A binder that settles on a protein surface must pay for the water it displaces. Burying nonpolar side chains helps, provided the shapes fit, while every buried polar group needs a new partner. The site considered here, on a bacterial thioredoxin-like fold domain-containing protein, poses both problems at once, because its helices and loops mix greasy side chains, charges and exposed backbone.

The target sequence is: MHVIEVLGSGCQKCQYVEKIVREVVHEAGLEAEVRHVTDYAEIASRGVLSTPGLVIDGTVVMAGRIPTRDQVAAWLGIG

The binder is a nanobody of 120 residues, starting as: QVQLVETGGGLVQAGGSLRLSCAASGNTFIFDINGWFRQAPGKQRELVAAILPGGRIVYADSVKGRFTISRDNTKGSVYLQMNSLKPEDTAVYYCAAVDDKDGYADELYWGRGTQVTVSS

Predicted starting complex, target first:
């Protein structure tokens, strides 16, 4: 089971990243917990200042941009 | 274009102190979010300290109690006071700033970095 954290304080870009992540997970049939981390102190503790950020299984894979579906799939080992 | 400039790096003995400063070039700019990062050779860049919206401050566990971040909103300067320095604090230190308008961090500004070397 993957643990995926979307980092951001509720912005539209952050919500869009969460949507992409959930769609990729669903389409691949993966078991994953998707969390949206909105507390900026917790976001900063992960080493991210620029949102949206994406953490997959404890690793920050992206910050300050919107990923493509293919990037998300690759980070999850699907592509 | 906003340019962040770090000063105050250098060589210091273990147990010593340094104070890093960061300011935007040109006009005084005041950012809602300010941070210091560091990167040692062969390691990933890591957050050292940050000032968050509302003035909330966070530190990496490895520097807590030894380092202090502060900001002078009159000058637009951000500081990192580094006390009780250890050889493992040796790194290039980068200041960073974000204008987190509406919870939206569209642009992250970086300085070019300043070397801090801690020896015995």
């Amino acid at each position: 089971m993957h643990v995926i954290e979307v980092l951001g304080s509720g912005c539209q870009k952050c919500q869009y990243v969460e949507k992409i992540v959930r769609e990729v997970v669903h389409e691949a049939g993966l078991e994953a917990e998707v969390r949206h981390v909105t507390d900026y102190a917790e976001i900063a503790s992960r080493g991210v200042l620029s949102t949206p950020g994406l953490v997959i299984d404890g690793t920050v894979v992206m910050a300050g941009r919107i990923p493509t579906r293919d990037q998300v799939a690759a980070w999850l080992g699907i592509g | 274009q906003v340019q962040l400039v770090e000063t105050g790096g250098g060589l210091v003995q273990a147990g010593g102190s340094l104070r890093l400063s960061c300011a935007a070039s040109g006009n005084t700019f005041i950012f809602d979010i300010n941070g210091w990062f560091r990167q040692a050779p062969g390691k990933q860049r890591e957050l050292v300290a940050a000032i968050l919206p509302g003035g909330r401050i966070v530190y990496a566990d490895s520097v807590k109690g030894r380092f202090t971040i502060s900001r002078d909103n009159t000058k637009g300067s951000v500081y990192l006071q580094m006390n009780s320095l250890k050889p493992e604090d040796t790194a290039v230190y980068y200041c960073a700033a974000v204008d987190d308008k509406d919870g939206y961090a569209d642009e992250l500004y970086w300085g070019r970095g300043t070397q801090v070397t801690v020896s015995s």

Residues are numbered sequentially along each chain, with no antibody numbering scheme. All structures and changes in binding here are computed, and none is measured. Each round alters the incumbent, the best design so far, and is judged against it.

Round 1 tries Gly103Glu in CDR3, the binder's third hypervariable loop. The starting design has no reliable placement on the target, so Gly103 has no known partner. In short, binding is likely unchanged. The added carboxylate leaves the placement just as uncertain, and the starting design remains the incumbent.

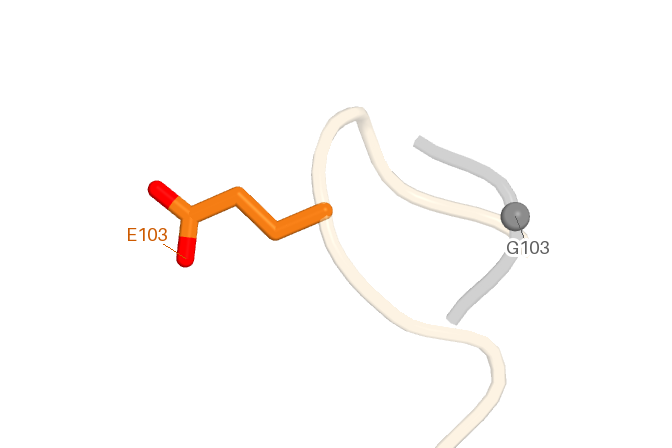
Gly103Glu, with the old binder overlaid on the new pose and no target residue near enough to draw; close-ups show the old side chain in gray, the new in orange and target residues in blue. These views use one predicted model apiece and draw its polar contacts as dashes; only those that persist from model to model count as bonds in the text.

Round 2 tries Lys101His, also in CDR3 and also without known contacts. Toward this target, the substitution has no predicted effect. Exchanging a flexible cation for a mostly neutral ring yields no credible complex, and it is set aside.

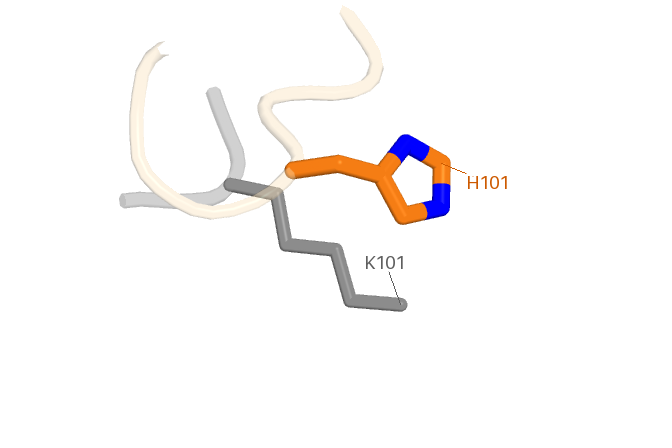
Lys101His, with the old binder overlaid on the new pose and no target residue in range.

Round 3 tries Gly103Ser/Leu108Ser, at two CDR3 residues whose partners are undefined. Against the incumbent, predicted binding is equivalent, and neither serine is kept. The binder still has no settled position, so this tie says little about what either site prefers.

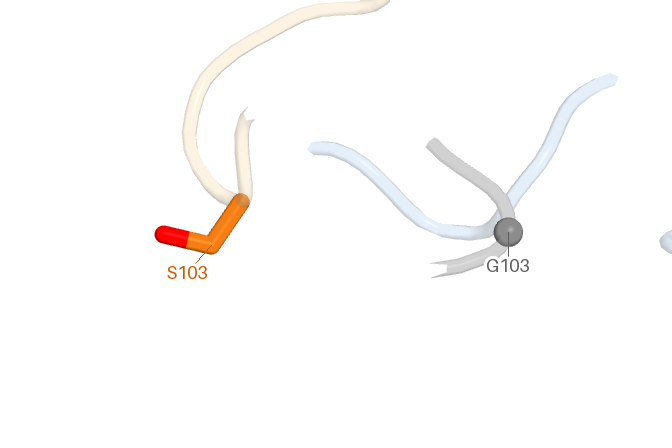
Gly103Ser, with the old binder overlaid on the new pose and no target residue close enough to show.

Round 4 tries Leu52Val in CDR2, where the leucine has no assignable contacts. At first look, this seems to help predicted binding, and it becomes the incumbent. A credible complex now appears, with Val52 against the target's helical residues Tyr40 and Ala41. Valine is shorter than leucine and branches nearer the backbone, which may let the loop sit closer to the helix.

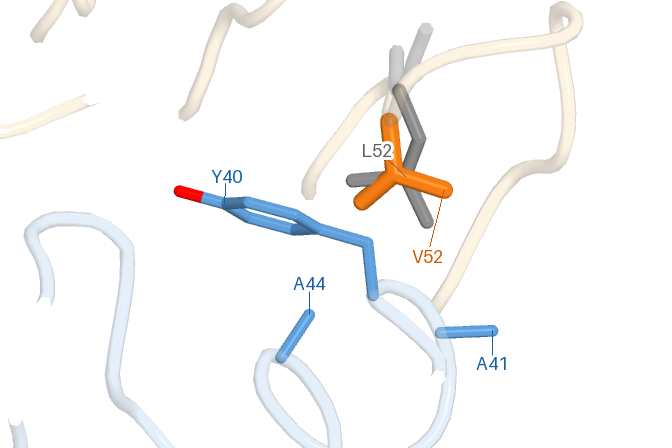
Leu52Val beside the target's Tyr40, Ala41 and Ala44.

Round 5 tries Gly35Arg in CDR1, where the glycine just grazes the target's Leu49. The short version is that binding is likely much worse, so the glycine stays. The variant loses any reliable placement. A long, charged side chain probably finds neither room nor a partner beside that leucine.

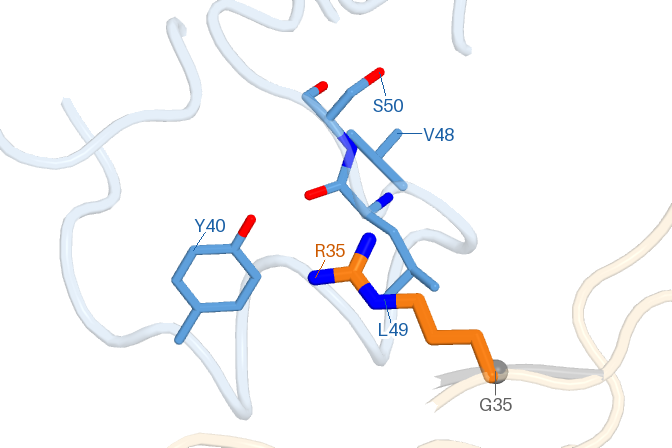
Gly35Arg overlaid on the earlier design's pose, with the target's Tyr40, Val48, Leu49 and Ser50.

Round 6 tries Gly35Ala, adding only a methyl group at the same light contact with Leu49. For this target, the change is predicted to be unfavorable, and it is dropped. Ala35 does pack against the target's Leu49, but the binder's Leu47 loses the target's Gly47 and Leu49, and the binder's Val58 loses Ala44. Glycine's value seems to be the space it leaves: filling it gains a local contact at the neighbors' expense.

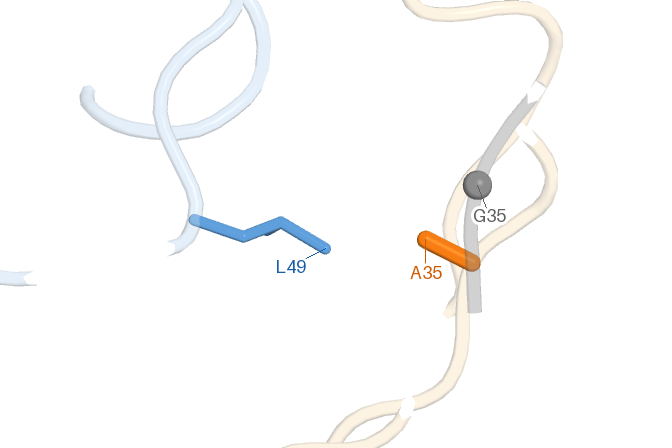
Gly35Ala next to the target's Leu49.

Round 7 tries Val52Ala, shortening the side chain that rests on the target's Tyr40 and Ala41. Compared with the incumbent, predicted binding is weaker, and valine is retained. The complex again becomes uncertain. Alanine presumably offers too little nonpolar surface to hold the helix, so valine's advantage over leucine is not simply smallness.

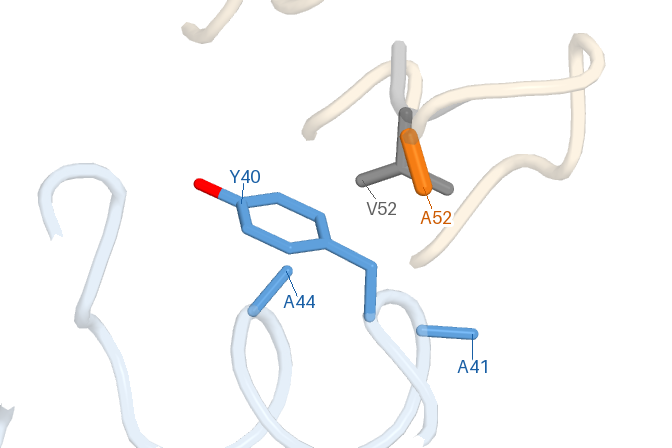
Val52Ala with the target's Tyr40, Ala41 and Ala44.

Round 8 tries Asp106Thr in CDR3, where the aspartate forms a salt bridge with the target's Lys13. On a quick reading, it seems neutral for predicted binding, and the incumbent stands. Thr106 makes a backbone-to-backbone hydrogen bond with the target's Thr51. Elsewhere, the binder's Ala50 gains the target's Leu49, while the binder's Tyr104 leaves Cys11. These exchanges may cancel, especially as an exposed salt bridge often contributes little.

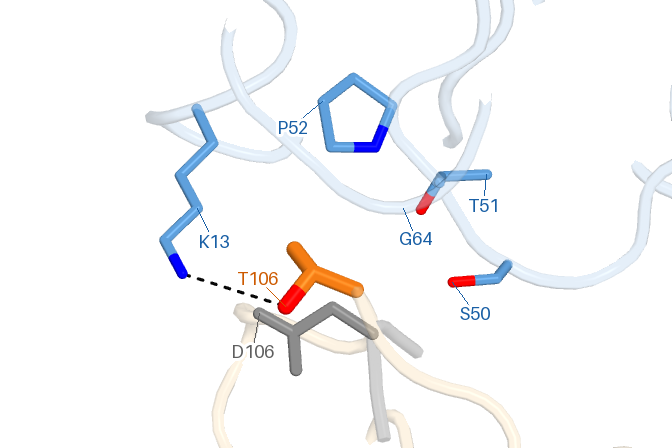
Asp106Thr among the target's Lys13, Ser50, Thr51, Pro52 and Gly64.

Round 9 tries Asp100Ile/Leu108Met in CDR3. Asp100 has no consistent partner, and Leu108 only brushes the target's Ser50. In brief, binding is likely better, and both substitutions enter the incumbent. Ile100 packs on the target's Tyr40, and Met108 on its Leu49 and Ser50. An idle charge has become a nonpolar contact, and flexible methionine may reach where branched leucine cannot. Because they arrive together, neither can be given the credit alone.

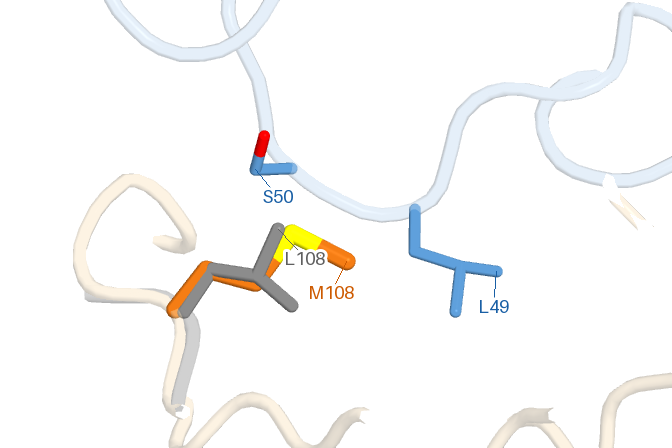
Leu108Met against the target's Leu49 and Ser50.

Round 10 tries Gly35Ala/Arg56Gln. Gly35 lightly touches the target's Leu49, and Arg56 in CDR2 forms a salt bridge with its Asp39. For the target, this pair is predicted to be strongly unfavorable, and it is discarded. Ala35 still only grazes Leu49, and neutral Gln56 rests on the target's Ala41 instead. The binder's Tyr104 gains Pro52, but its Leu47 loses Leu49, Ala105 loses Tyr40, and Asp106 loses Lys13. Alanine has already hurt on its own; losing the Asp39 pairing may add to the damage, but that is not isolated.

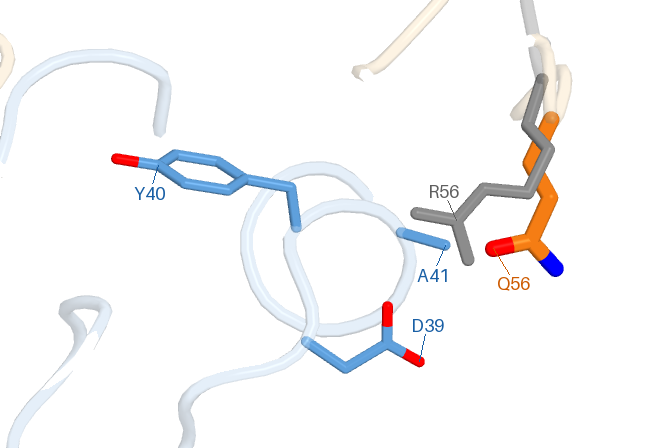
Arg56Gln near the target's Asp39, Tyr40 and Ala41.

Round 11 tries Ala105Pro in CDR3. The alanine packs on the target's Tyr40 and shares a backbone hydrogen bond with its Thr51. Relative to the incumbent, predicted binding is stronger, and the proline is carried forward. Pro105 lies against the target's Pro52, Arg65 and Ile66. The binder's Val98 gains Ser50, and the backbones of its Lys101 and Tyr104 hydrogen-bond to the target's Lys13, although Tyr104 leaves Cys11. Proline restricts backbone rotation, so it plausibly holds the loop in a shape that suits this surface.

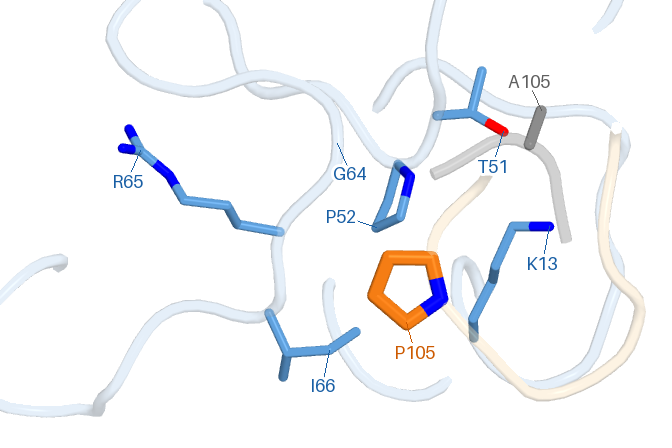
Ala105Pro, with the old binder overlaid on the new pose, among the target's Lys13, Thr51, Pro52, Arg65 and Ile66.

Round 12 tries Lys101His/Met108Glu. Lys101 bonds through its backbone to the target's Lys13, and Met108 covers Leu49 and Ser50. At a glance, the pair seems to hurt predicted binding badly, and it is not adopted. His101 preserves the backbone bond. Glu108 hydrogen-bonds to Ser50 but no longer packs on Leu49; the binder's Leu47 and Ala50 lose that leucine too, and Val98 loses Ser50. A charge beside a nonpolar cluster is the likelier culprit, though the histidine cannot be cleared.

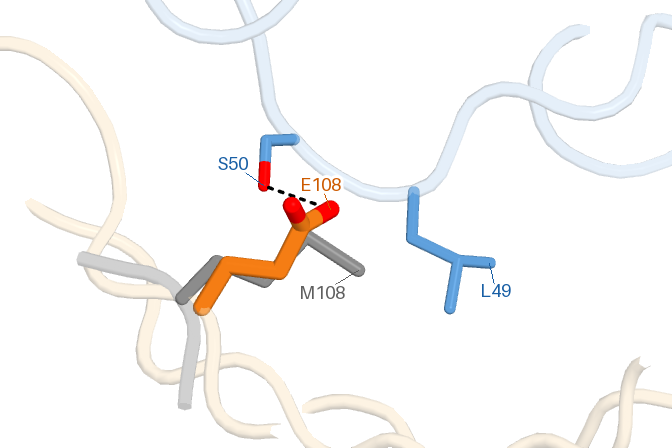
Met108Glu by the target's Leu49 and Ser50.

Round 13 tries Asn34Met/Val52Leu. Asn34 in CDR1 has no stable contact, while Val52 sits on the target's Tyr40 and Ala41. Put briefly, binding is likely much worse, and the incumbent is unchanged. Met34 finds no partner either. Leu52 extends its reach to the target's Ala44, yet the binder's Pro53 loses Tyr40, Val98 loses Ser50, and Lys101 loses Lys13. Leucine's extra length may displace the neighboring loops, consistent with round 4, although Met34 could share the blame.

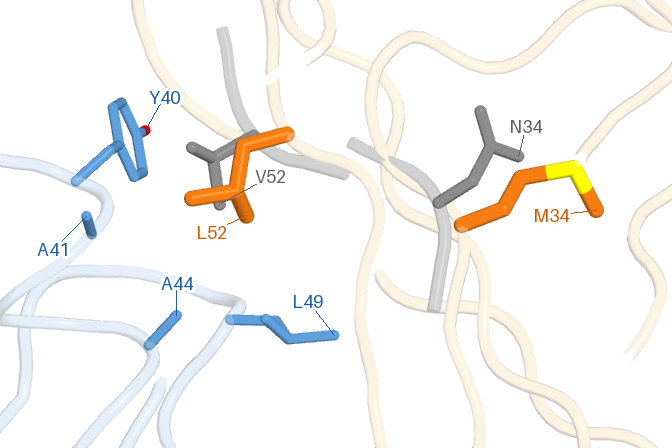
Val52Leu and Asn34Met with the target's Tyr40, Ala41, Ala44 and Leu49.

Round 14 tries Tyr104Asn, at a CDR3 residue whose backbone bonds to the target's Lys13. Toward the target, the prediction is unfavorable, so tyrosine stays. Asn104 scarcely reaches Lys13, and the binder's Val98, Lys101 and Pro105 lose Ser50, Lys13 and Arg65, respectively. Even a backbone contact can depend on the side chain, here perhaps because the ring supports the loop's shape.

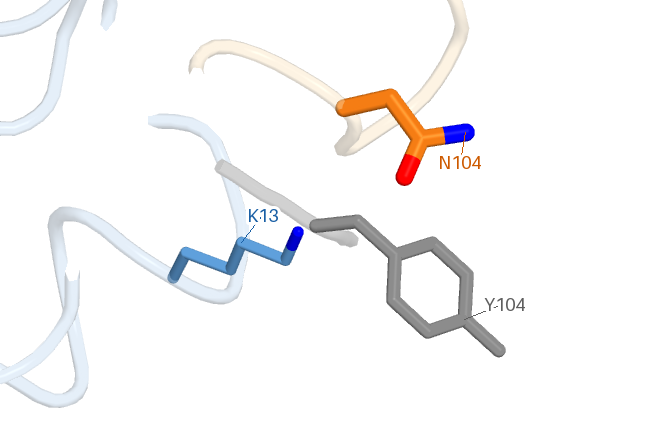
Tyr104Asn beside the target's Lys13.

Round 15 tries Asp102Pro/Asp106Tyr in CDR3. Asp102 skims the target's Cys11 and Lys13. Asp106 pairs with Lys13, packs on Ser50 and Thr51, and hydrogen-bonds to Thr51's backbone and side chain. Against the incumbent, predicted binding is far weaker, and both aspartates remain. Pro102 has no lasting contact. Tyr106 hydrogen-bonds to the target's Ser9 and Tyr40 and packs on Tyr40 and Thr51, but the original polar network disappears, along with contacts from the binder's Ala50, Val98 and Lys101. The ring may be too bulky where threonine was tolerated, or this proline may distort the loop.

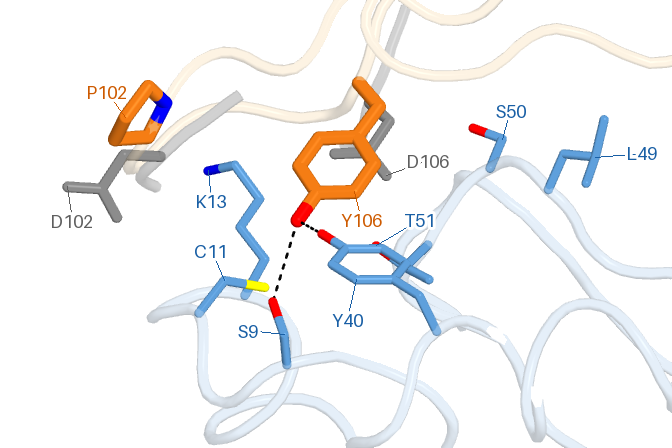
Asp106Tyr and Asp102Pro near the target's Ser9, Cys11, Lys13, Tyr40, Ser50 and Thr51.

Round 16 tries Val58Ile in CDR2, where valine lies on the target's Ala41, Ala44 and Ser45. On first inspection, it seems to hurt predicted binding severely, and it is passed over. Ile58 touches the same residues, so local contacts do not explain the loss. Farther off, the binder's Tyr104 gains Cys11 and Pro105 gains Tyr40, while Val98 loses Ser50, Ile100 loses Tyr40, and Lys101 loses Lys13. The added carbon may tilt the whole binder.

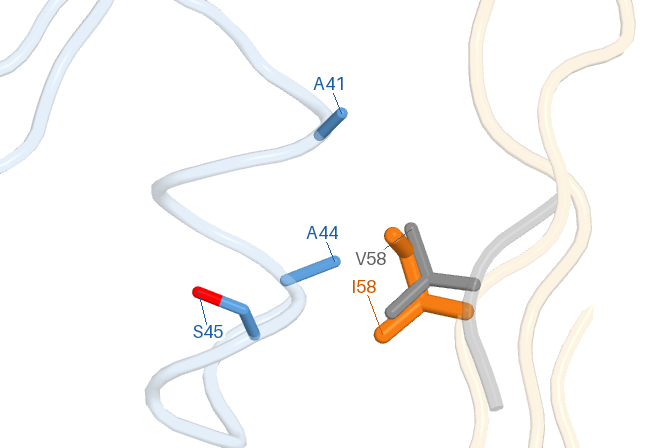
Val58Ile on the target's Ala41, Ala44 and Ser45.

Round 17 tries Val58Ala, trimming the side chain that meets those same helical residues. In short, binding is likely much worse, and valine stays. Ala58 barely reaches the target's Ala41 and Ala44. The binder's Tyr104 gains Cys11, but its Ala50, Val98 and Lys101 lose Leu49, Ser50 and Lys13. Since both larger and smaller side chains fare poorly, valine probably sets the spacing against the helix.

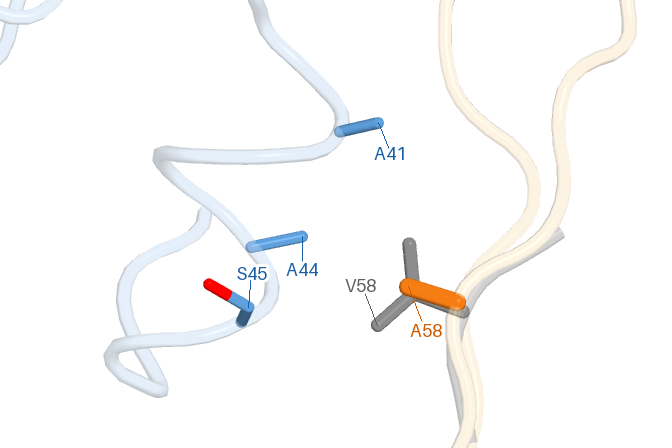
Val58Ala facing the target's Ala41, Ala44 and Ser45.

The best design overall comes from round 11 and carries Leu52Val/Asp100Ile/Ala105Pro/Leu108Met. Its predicted binding is far better than the start's, with moderate confidence in the modelled interface.

Its sequence is: QVQLVETGGGLVQAGGSLRLSCAASGNTFIFDINGWFRQAPGKQRELVAAIVPGGRIVYADSVKGRFTISRDNTKGSVYLQMNSLKPEDTAVYYCAAVDIKDGYPDEMYWGRGTQVTVSS

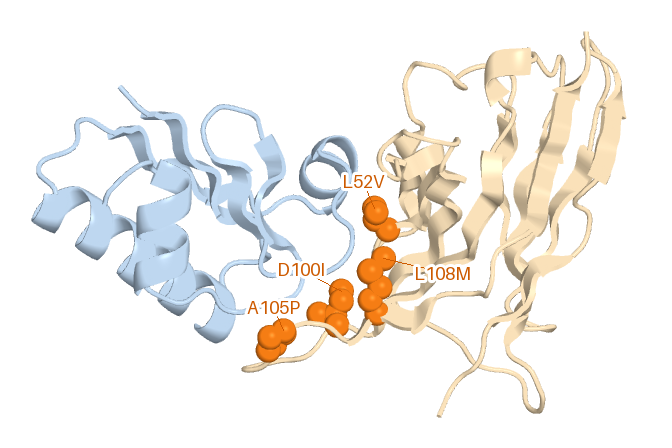
The whole final complex, with the target in pale blue, the binder in pale orange and the side chains that differ from the start as orange spheres.

What the predictions favor is closely fitted nonpolar packing with polar contacts alongside. The target's Leu49 is surrounded by the binder's Ile33, Phe37, Leu47, Ala50, Val98 and Met108, with Gly35 apparently leaving it room. The target's helix from Tyr40 to Ser45 favors valine at binder positions 52 and 58, while Ile33, Pro53 and Ile100 help cover Tyr40.

In CDR3, the predictions favor proline at 105 against the target's Pro52, Arg65 and Ile66, and tyrosine over asparagine at 104. A small polar residue suits 106, where aspartate engages the target's Lys13 and Thr51. The binder's Arg56 is worth keeping opposite the target's Asp39, though it is never varied alone. The models argue against adding a side chain at 35, resizing either valine and, less certainly, placing charge at 108 or bulk at 106. Above all, they discourage gaining a local contact at the cost of the packing around it.